# Nanobody designs against a Spo0A C-terminal domain-containing protein

The target is the sporulation initiation factor Spo0A C-terminal domain-containing protein from Oscillospiraceae.

Target sequence: MVAVNHKKGVIVVTDIYDILSRLGVVRKYLGRDYLAYSIRITLQNENYFFLVTKCLYPDVASHFNTNWKRVERDIRTAVKAAWKSNRAYLEELACRPLNDPPKPIEFIDIIVTYLIREKAAAPCWKARAE

Starting nanobody (numbered sequentially along the chain): QVQLQESGGGTVQPGGSLKLSCSAAPELTFYDFVDGWFRQAPGQEREFVAGIRWKSGRTYYADSVKGRFTISRDNAMNAVYLQMNSVKAEDTAVYYCAARVGALFSEDADFYDYWGQGTQVTVSS

The two are predicted to dock like this:
């Protein structure tokens, strides 16, 4: 449930693009819109939390009239850019250190989980660091 | 450090039942994580069996075990269980508990960062 947003859908979409821009995933990356849509539909439907390669990427590809291999490839390129551009911010969103660039699905999960946490006004699960 | 410990393995007759347990470290329960069970028979790669999202209780099962195995959790005990019913010879394997911080499932073992040591299940008459 997106219980924290007071206008369903509108604030979340704006937050997603702001996060992507701060990570350096700017308009030149084809994966930017694929990522934004992936995050949005995952927030709206918990079934996408399940079997991302079987369900999420094909549905994203259908939405953008392309194929799932291109979706995955372009997301991977954007994720590598984010890692290179602002690893520190990505680790802040994840609430943990990251040793390697995340896989595309891990990147989506990081942002989805962050947005859920923000809306619930919940702290990170960093109890082990406290 | 996150630690996972499996228990409950052993020998069981075909058609019988066995219950596996996985103890999760307390820090995994603060927000959300996914626990999964994988298994590995000799000479084969690890194969996904079942998964549960801790916070929501949502479950997922491999087709080969649907209707026979049930994954569940106990919030008070910080434990995840795999109830194995109507077991078959092909269920013989080392069963591993796995976990990842976050909300997303995958059948890909590389998706999971934390692993237990494994517990042997042998189905024999």
């Amino acid at each position: 449930m997106v219980a924290v947003n007071h206008k369903k859908g509108v604030i979340v979409v704006t937050d997603i693009y702001d996060i992507l821009s701060r990570l350096g995933v700017v308009r030149k990356y084809l994966g930017r819109d694929y990522l934004a849509y992936s995050i949005r539909i995952t927030l709206q439907n918990e079934n996408y939390f399940f079997l991302v390669t079987k369900c999420l990427y094909p549905d994203v590809a259908s939405h953008f009239n392309t194929n799932w291999k291109r979706v995955e490839r372009d997301i991977r390129t954007a994720v590598k850019a984010a890692w290179k551009s602002n690893r520190a911010y990505l680790e802040e969103l994840a609430c943990r250190p990251l040793n390697d660039p995340p896989k595309p699905i891990e990147f989506i999960d990081i942002i989805v989980t962050y947005l859920i946490r923000e809306k619930a006004a919940a702290p990170c699960w960093k109890a082990r660091a406290e | 450090q996150v630690q996972l410990q499996e228990s409950g393995g052993g020998t069981v007759q075909p058609g019988g039942s066995l219950k596996l347990s996985c103890s999760a470290a307390p820090e995994l329960t603060f927000y959300d994580f996914v626990d999964g069970w994988f298994r590995q028979a000799p000479g084969q790669e690890r194969e996904f069996v079942a998964g549960i999202r801790w916070k929501s209780g949502r479950t997922y099962y491999a087709d080969s075990v649907k209707g026979r195995f049930t994954i569940s959790r106990d919030n008070a005990m910080n434990a995840v269980y795999l109830q194995m019913n109507s077991v078959k010879a092909e269920d013989t394997a080392v069963y591993y508990c796995a976990a990842r911080v976050g909300a997303l499932f995958s059948e890909d073992a590389d998706f999971y960062d934390y692993w237990g040591q494994g517990t042997q299940v042998t189905v024999s008459s």

All structures here were predicted by computer, and all outcomes were calculated from their interfaces, not measured.

Design 1. In the binder's CDR3 loop, phenylalanine 111 was changed to serine. The starting nanobody had no reliable placement on the target, so Phe111 had no known partners. The design scored about level with the start, which remained the running best. Swapping the ring for a small polar group left the placement just as uncertain.

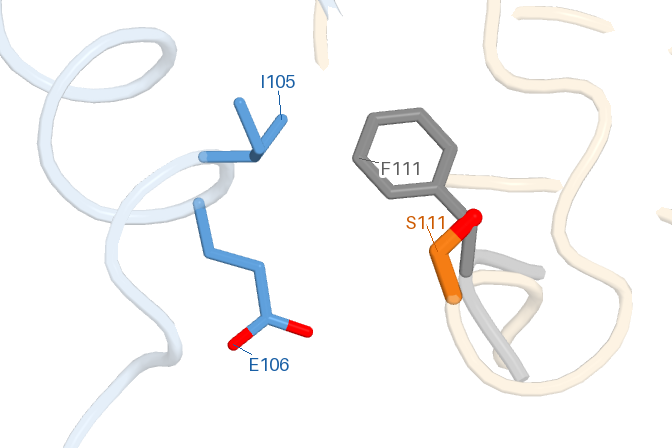
Phenylalanine 111 to serine, with the old side chain in gray, the new one in orange and target residues Ile105 and Glu106 in blue. Throughout, dashed lines are the polar contacts of just the one model drawn; the discussion ignores those that don't recur across predictions.

Design 2. Aspartate 110, also in CDR3 and without established contacts, was changed to serine. Predicted binding was essentially unchanged, and the start was kept. Ser110 hydrogen-bonded to target Lys103, but this brought no evident advantage.

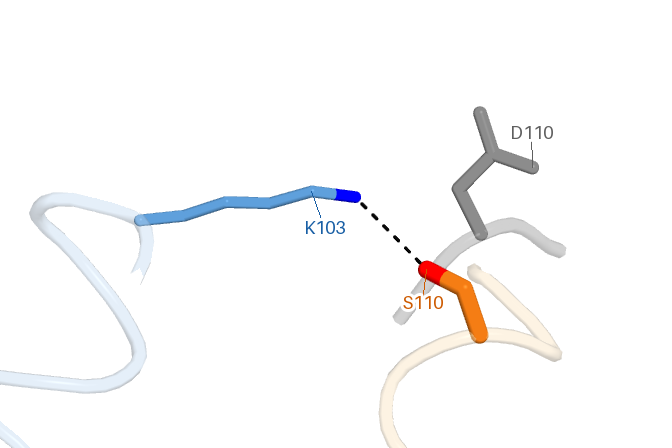
Aspartate 110 to serine, with target Lys103.

Design 3. Two changes were made together: tyrosine 60 to phenylalanine in CDR2 and leucine 104 to tyrosine in CDR3. Neither old residue had dependable contacts. The pair scored about the same as the start and was not kept. Phe60 lay against target Phe50, while Tyr104 met target Phe49, Ile105 and Asp109 and made a backbone hydrogen bond to Asp109. These contacts do not explain the lack of a gain.

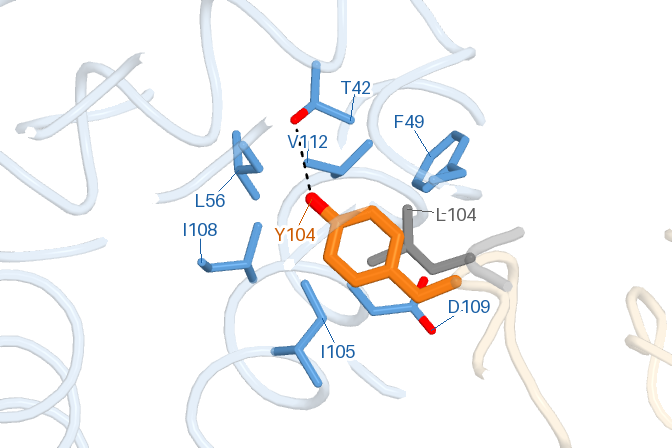
Leucine 104 to tyrosine, with target residues including Phe49, Ile105 and Asp109.

Design 4. The same positions, still without known partners, received the changes tyrosine 60 to isoleucine and leucine 104 to serine. This was a poorer predicted binder than the start, and it found no reliable placement. The loss of a ring at 60 or of nonpolar bulk at 104 may have been responsible, but the two cannot be separated.

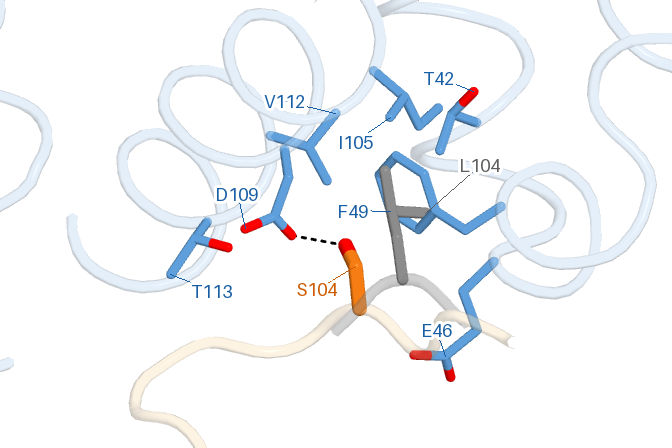
Leucine 104 to serine, with target residues including Phe49, Ile105 and Asp109.

Design 5. Alanine 103 in CDR3, which had no established contacts, was changed to glutamate. The design scored below the start and was dropped. Its position on the target stayed uncertain, so it is only a guess that the longer, negatively charged side chain was hard to accommodate.

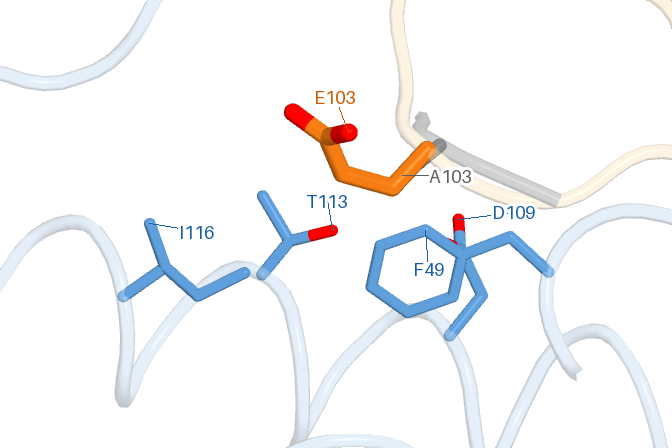
Alanine 103 to glutamate, with target Phe49, Asp109, Thr113 and Ile116.

Design 6. Arginine 100 in CDR3 was changed to asparagine. No partner could be assigned to the arginine in the starting model. The result was a poorer predicted binder, and the start stayed the running best. The change removed both reach and positive charge, though there were no trustworthy contacts to show whether either mattered.

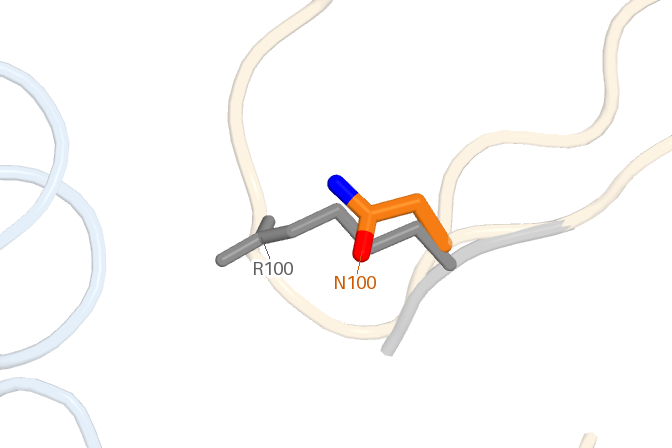
Arginine 100 to asparagine, with the old binder laid onto the new placement and no target residue near enough to draw.

Design 7. Leucine 104, with no dependable contacts in the start, was changed to phenylalanine. This design scored above the start and became the running best. Phe104 nestled among Thr42, Phe49, Ile105 and Asp109 on the target's helices and made a backbone hydrogen bond to Asp109. A flat ring probably filled this largely nonpolar patch better than leucine did. Tyrosine had reached much the same patch without a gain, which could reflect either its hydroxyl or the accompanying change at position 60.

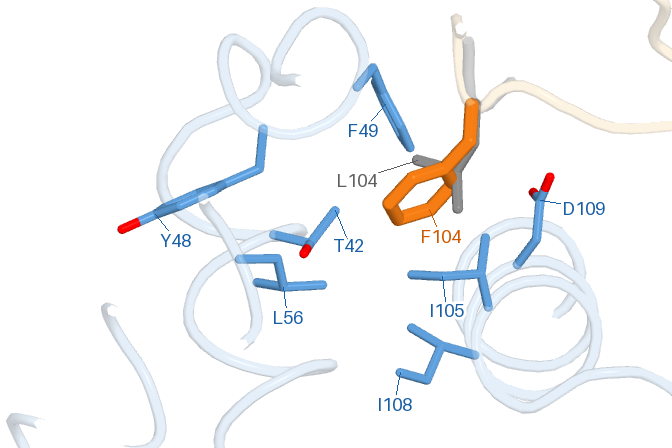
Leucine 104 to phenylalanine, with target residues including Thr42, Phe49, Ile105 and Asp109.

Design 8. With Phe104 carried forward, phenylalanine 30 was changed to proline in CDR1 and phenylalanine 105 to leucine in CDR3. Phe30 had rested against target Trp125. Phe105 had touched target Phe50 and shared a backbone-to-backbone hydrogen bond with target Phe49. The combination was a better predicted binder and took over as the running best. Leu105 kept the same interactions, Pro30 had no consistent target contact, and binder Arg58 now touched target Glu46. Proline may have stiffened CDR1, or leucine may have fitted more easily, but neither was tested alone.

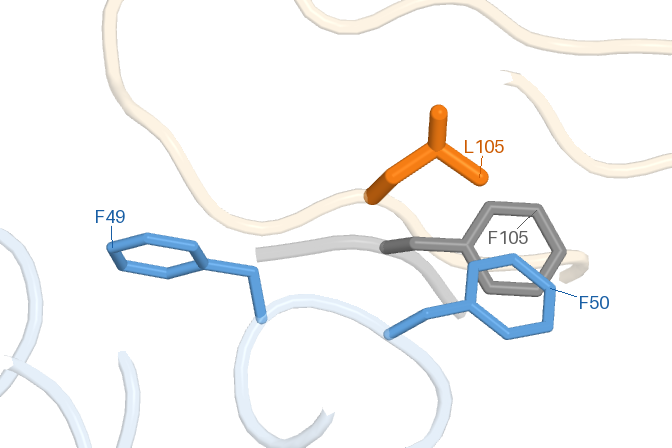
Phenylalanine 105 to leucine, with target Phe49 and Phe50.

Design 9. Glycine 102 in CDR3, which only grazed target Asp109 and Thr113, was changed to asparagine. The design scored far below the running best and was discarded. The nanobody no longer had a reliable placement. Glycine takes up little room and allows backbone angles that most residues disfavor, so a side chain here may have crowded the target helix or distorted the loop.

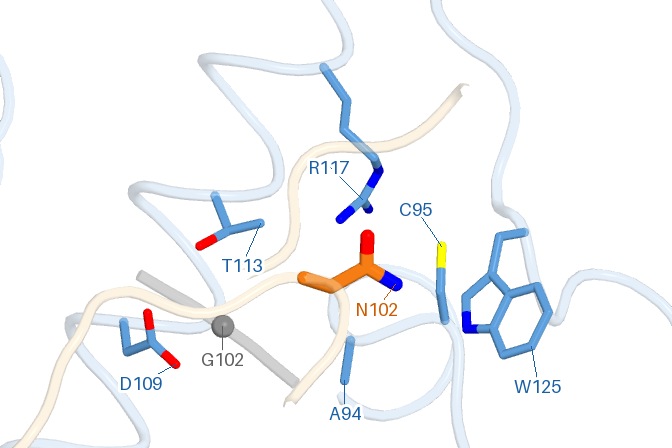
Glycine 102 to asparagine, with target residues including Asp109 and Thr113.

Design 10. Alanine 103 was changed to serine in design 8. The alanine had touched target Phe49 and made a backbone hydrogen bond to target Asp109. The new design was a better predicted binder and became the running best. Ser103 retained those interactions and added a hydrogen bond to target Thr113, the likely source of the gain. Serine supplies a hydroxyl with little extra bulk, whereas the glutamate of design 5 would have put a larger, like-charged group near Asp109.

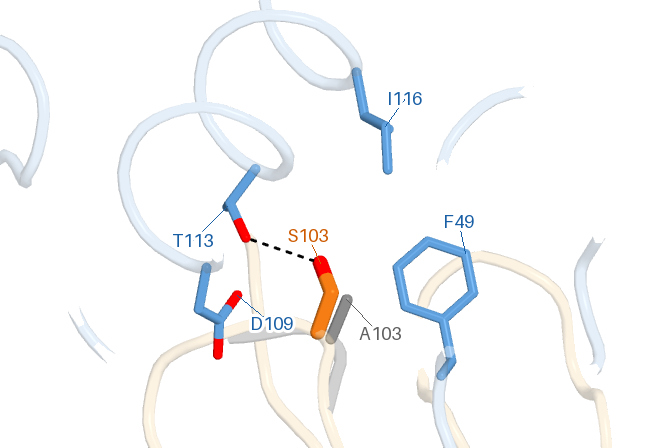
Alanine 103 to serine, with target Phe49, Asp109, Thr113 and Ile116.

Design 11. Glycine 102 was changed to asparagine, this time with Ser103 beside it. The glycine still lay in light contact with target Asp109 and Thr113. This was a far poorer predicted binder than design 10, which was retained. The placement again became unreliable, suggesting that the neighboring serine did not relieve the need for space or flexibility.

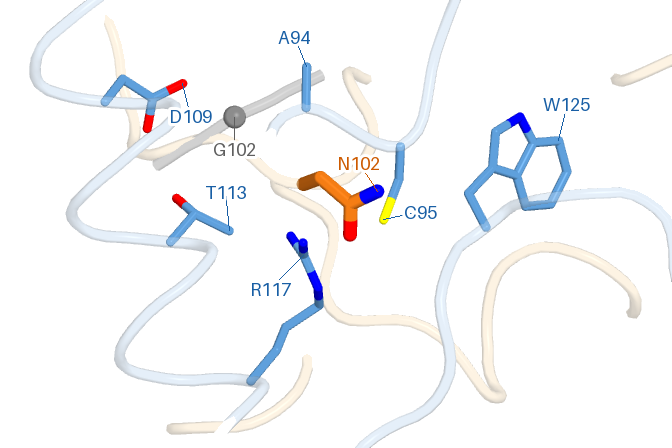
Glycine 102 to asparagine in the Ser103 background, with target residues including Asp109 and Thr113.

Design 12. Phenylalanine 111, which in the running best just brushed target Ile105, was changed to tyrosine. The design scored below the running best and was not kept. Tyr111 sat more fully against Ile105, so the contacts do not account for the decline. Serine had made little difference here in the starting nanobody, and neither result suggested much to gain at this position.

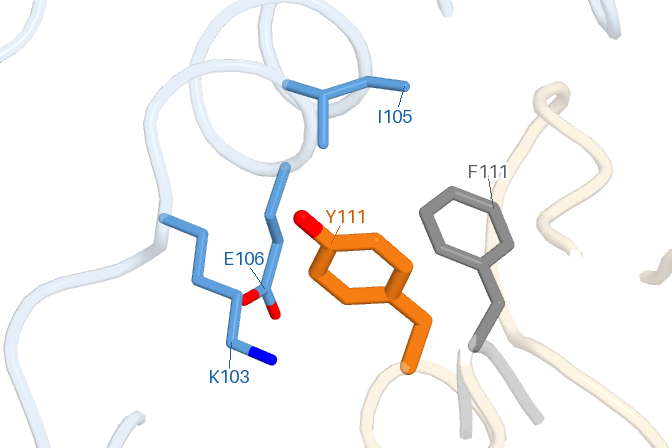
Phenylalanine 111 to tyrosine, with target Lys103, Ile105 and Glu106.

Design 13. In CDR2, arginine 53 was changed to lysine. Arg53 had formed a salt bridge with target Glu46 and leaned on target Phe49. The change gave a poorer predicted binder and was dropped. Lys53 lost the salt bridge and only skimmed Phe49. Positive charge alone was apparently not enough: arginine's longer side chain and flat guanidinium group are probably better suited to reaching a carboxylate while lying against a ring.

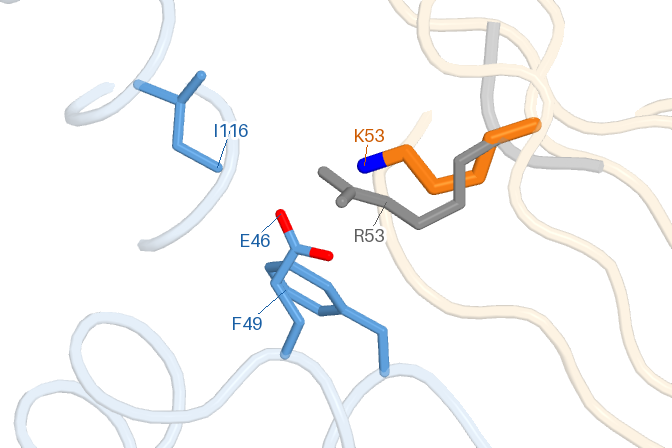
Arginine 53 to lysine, with target Glu46, Phe49 and Ile116.

Design 14. Arginine 53 to leucine was combined with glycine 102 to asparagine. The arginine had engaged target Glu46 and Phe49, and the glycine had lightly touched target Asp109 and Thr113. The design scored far below the running best, which stayed in place. No dependable binding arrangement emerged. Leucine cannot form a salt bridge, but Asn102 alone had already caused a large drop, so the leucine's share is unknown.

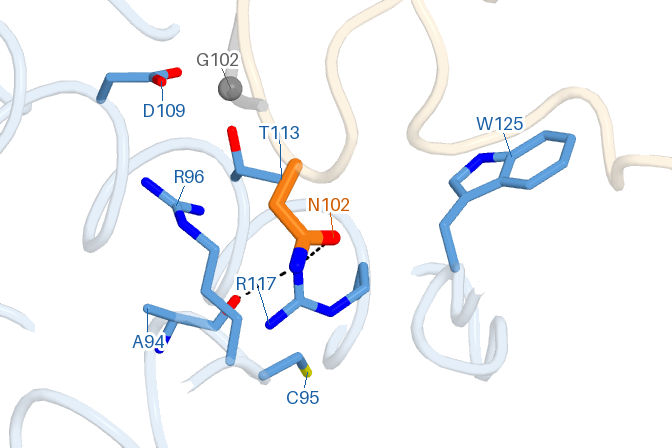
Glycine 102 to asparagine in the Leu53 design, with target residues including Arg96, Asp109 and Thr113.

Design 15. Phenylalanine 33 to tyrosine in CDR1 was paired with glycine 102 to asparagine. Phe33 had no lasting contact with the target, while Gly102 grazed target Asp109 and Thr113. A far poorer predicted binder resulted, and both changes were discarded. The placement was uncertain, as in every Asn102 design, so little could be learned about Tyr33 itself.

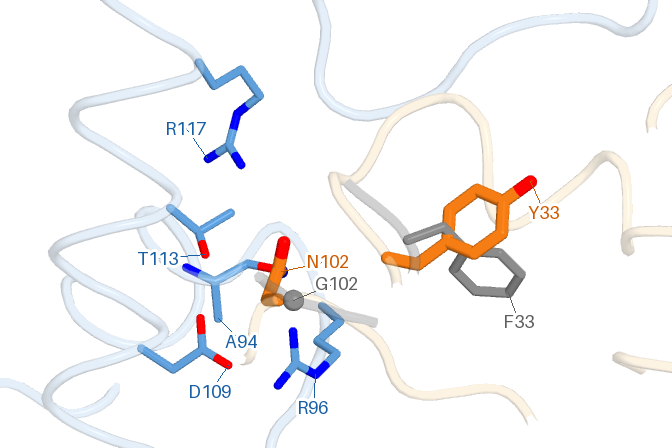
Glycine 102 to asparagine and phenylalanine 33 to tyrosine, laid onto the earlier design's placement, with target Ala94, Arg96, Asp109, Thr113 and Arg117.

Design 16. Valine 101 in CDR3, which rested against Arg96 in a target loop, was changed to leucine. The design scored about even with the running best and was not adopted. Leu101 touched the same arginine, suggesting that either aliphatic side chain could serve there.

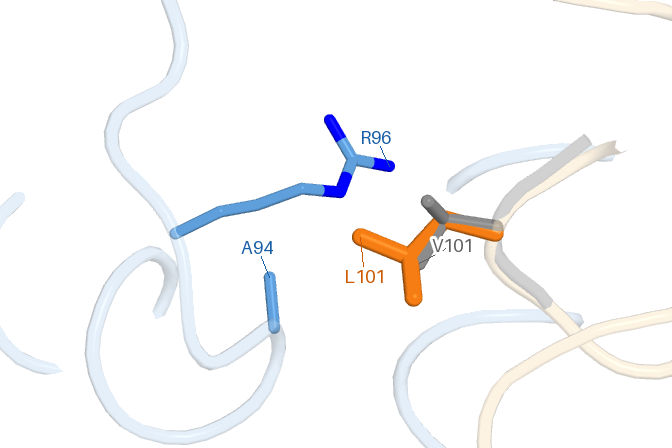
Valine 101 to leucine, with target Ala94 and Arg96.

The best design overall was design 10, which carried phenylalanine 30 to proline, alanine 103 to serine, leucine 104 to phenylalanine and phenylalanine 105 to leucine. It was a far better predicted binder than the start, although confidence in its modelled interface was only moderate.

Final sequence: QVQLQESGGGTVQPGGSLKLSCSAAPELTPYDFVDGWFRQAPGQEREFVAGIRWKSGRTYYADSVKGRFTISRDNAMNAVYLQMNSVKAEDTAVYYCAARVGSFLSEDADFYDYWGQGTQVTVSS

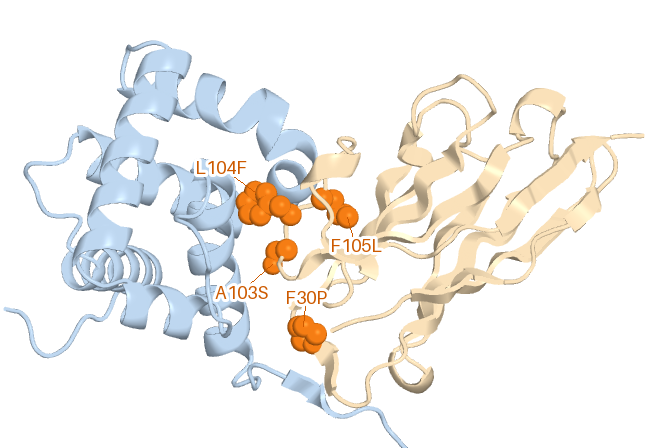
The final complex, with the target in pale blue, the binder in pale orange and the side chains that differ from the start as orange spheres.

The predictions favor a binder whose CDR3 fits closely against the target's helices around Phe49 and Asp109. They favor phenylalanine at binder position 104 for the patch formed by target Thr42, Phe49, Ile105 and Asp109, a small hydroxyl side chain at 103 to reach target Thr113, and glycine at 102. Backbone hydrogen bonds from positions 103 and 104 to target Asp109, and from 105 to target Phe49, appear to anchor the loop. Leucine at 105 covers target Phe50, and valine or leucine serves at 101.

Around this core, the predictions favor arginine at binder position 53 for target Glu46 and Phe49. The final model also has salt bridges from binder Arg100 to target Asp109 and from binder Asp32 to target Arg117. Binder Phe48, Tyr60 and Glu107 gather around target Phe50, while binder Tyr31, Lys55 and Arg58 meet target Ala122, Ile116 and Asn47, respectively. Most of these supporting positions were never varied.

Above all, the predictions argue against asparagine at binder position 102. They also disfavor lysine at 53, tyrosine at 111 and, on the weaker evidence of an uncertain starting placement, glutamate at 103 and asparagine at 100.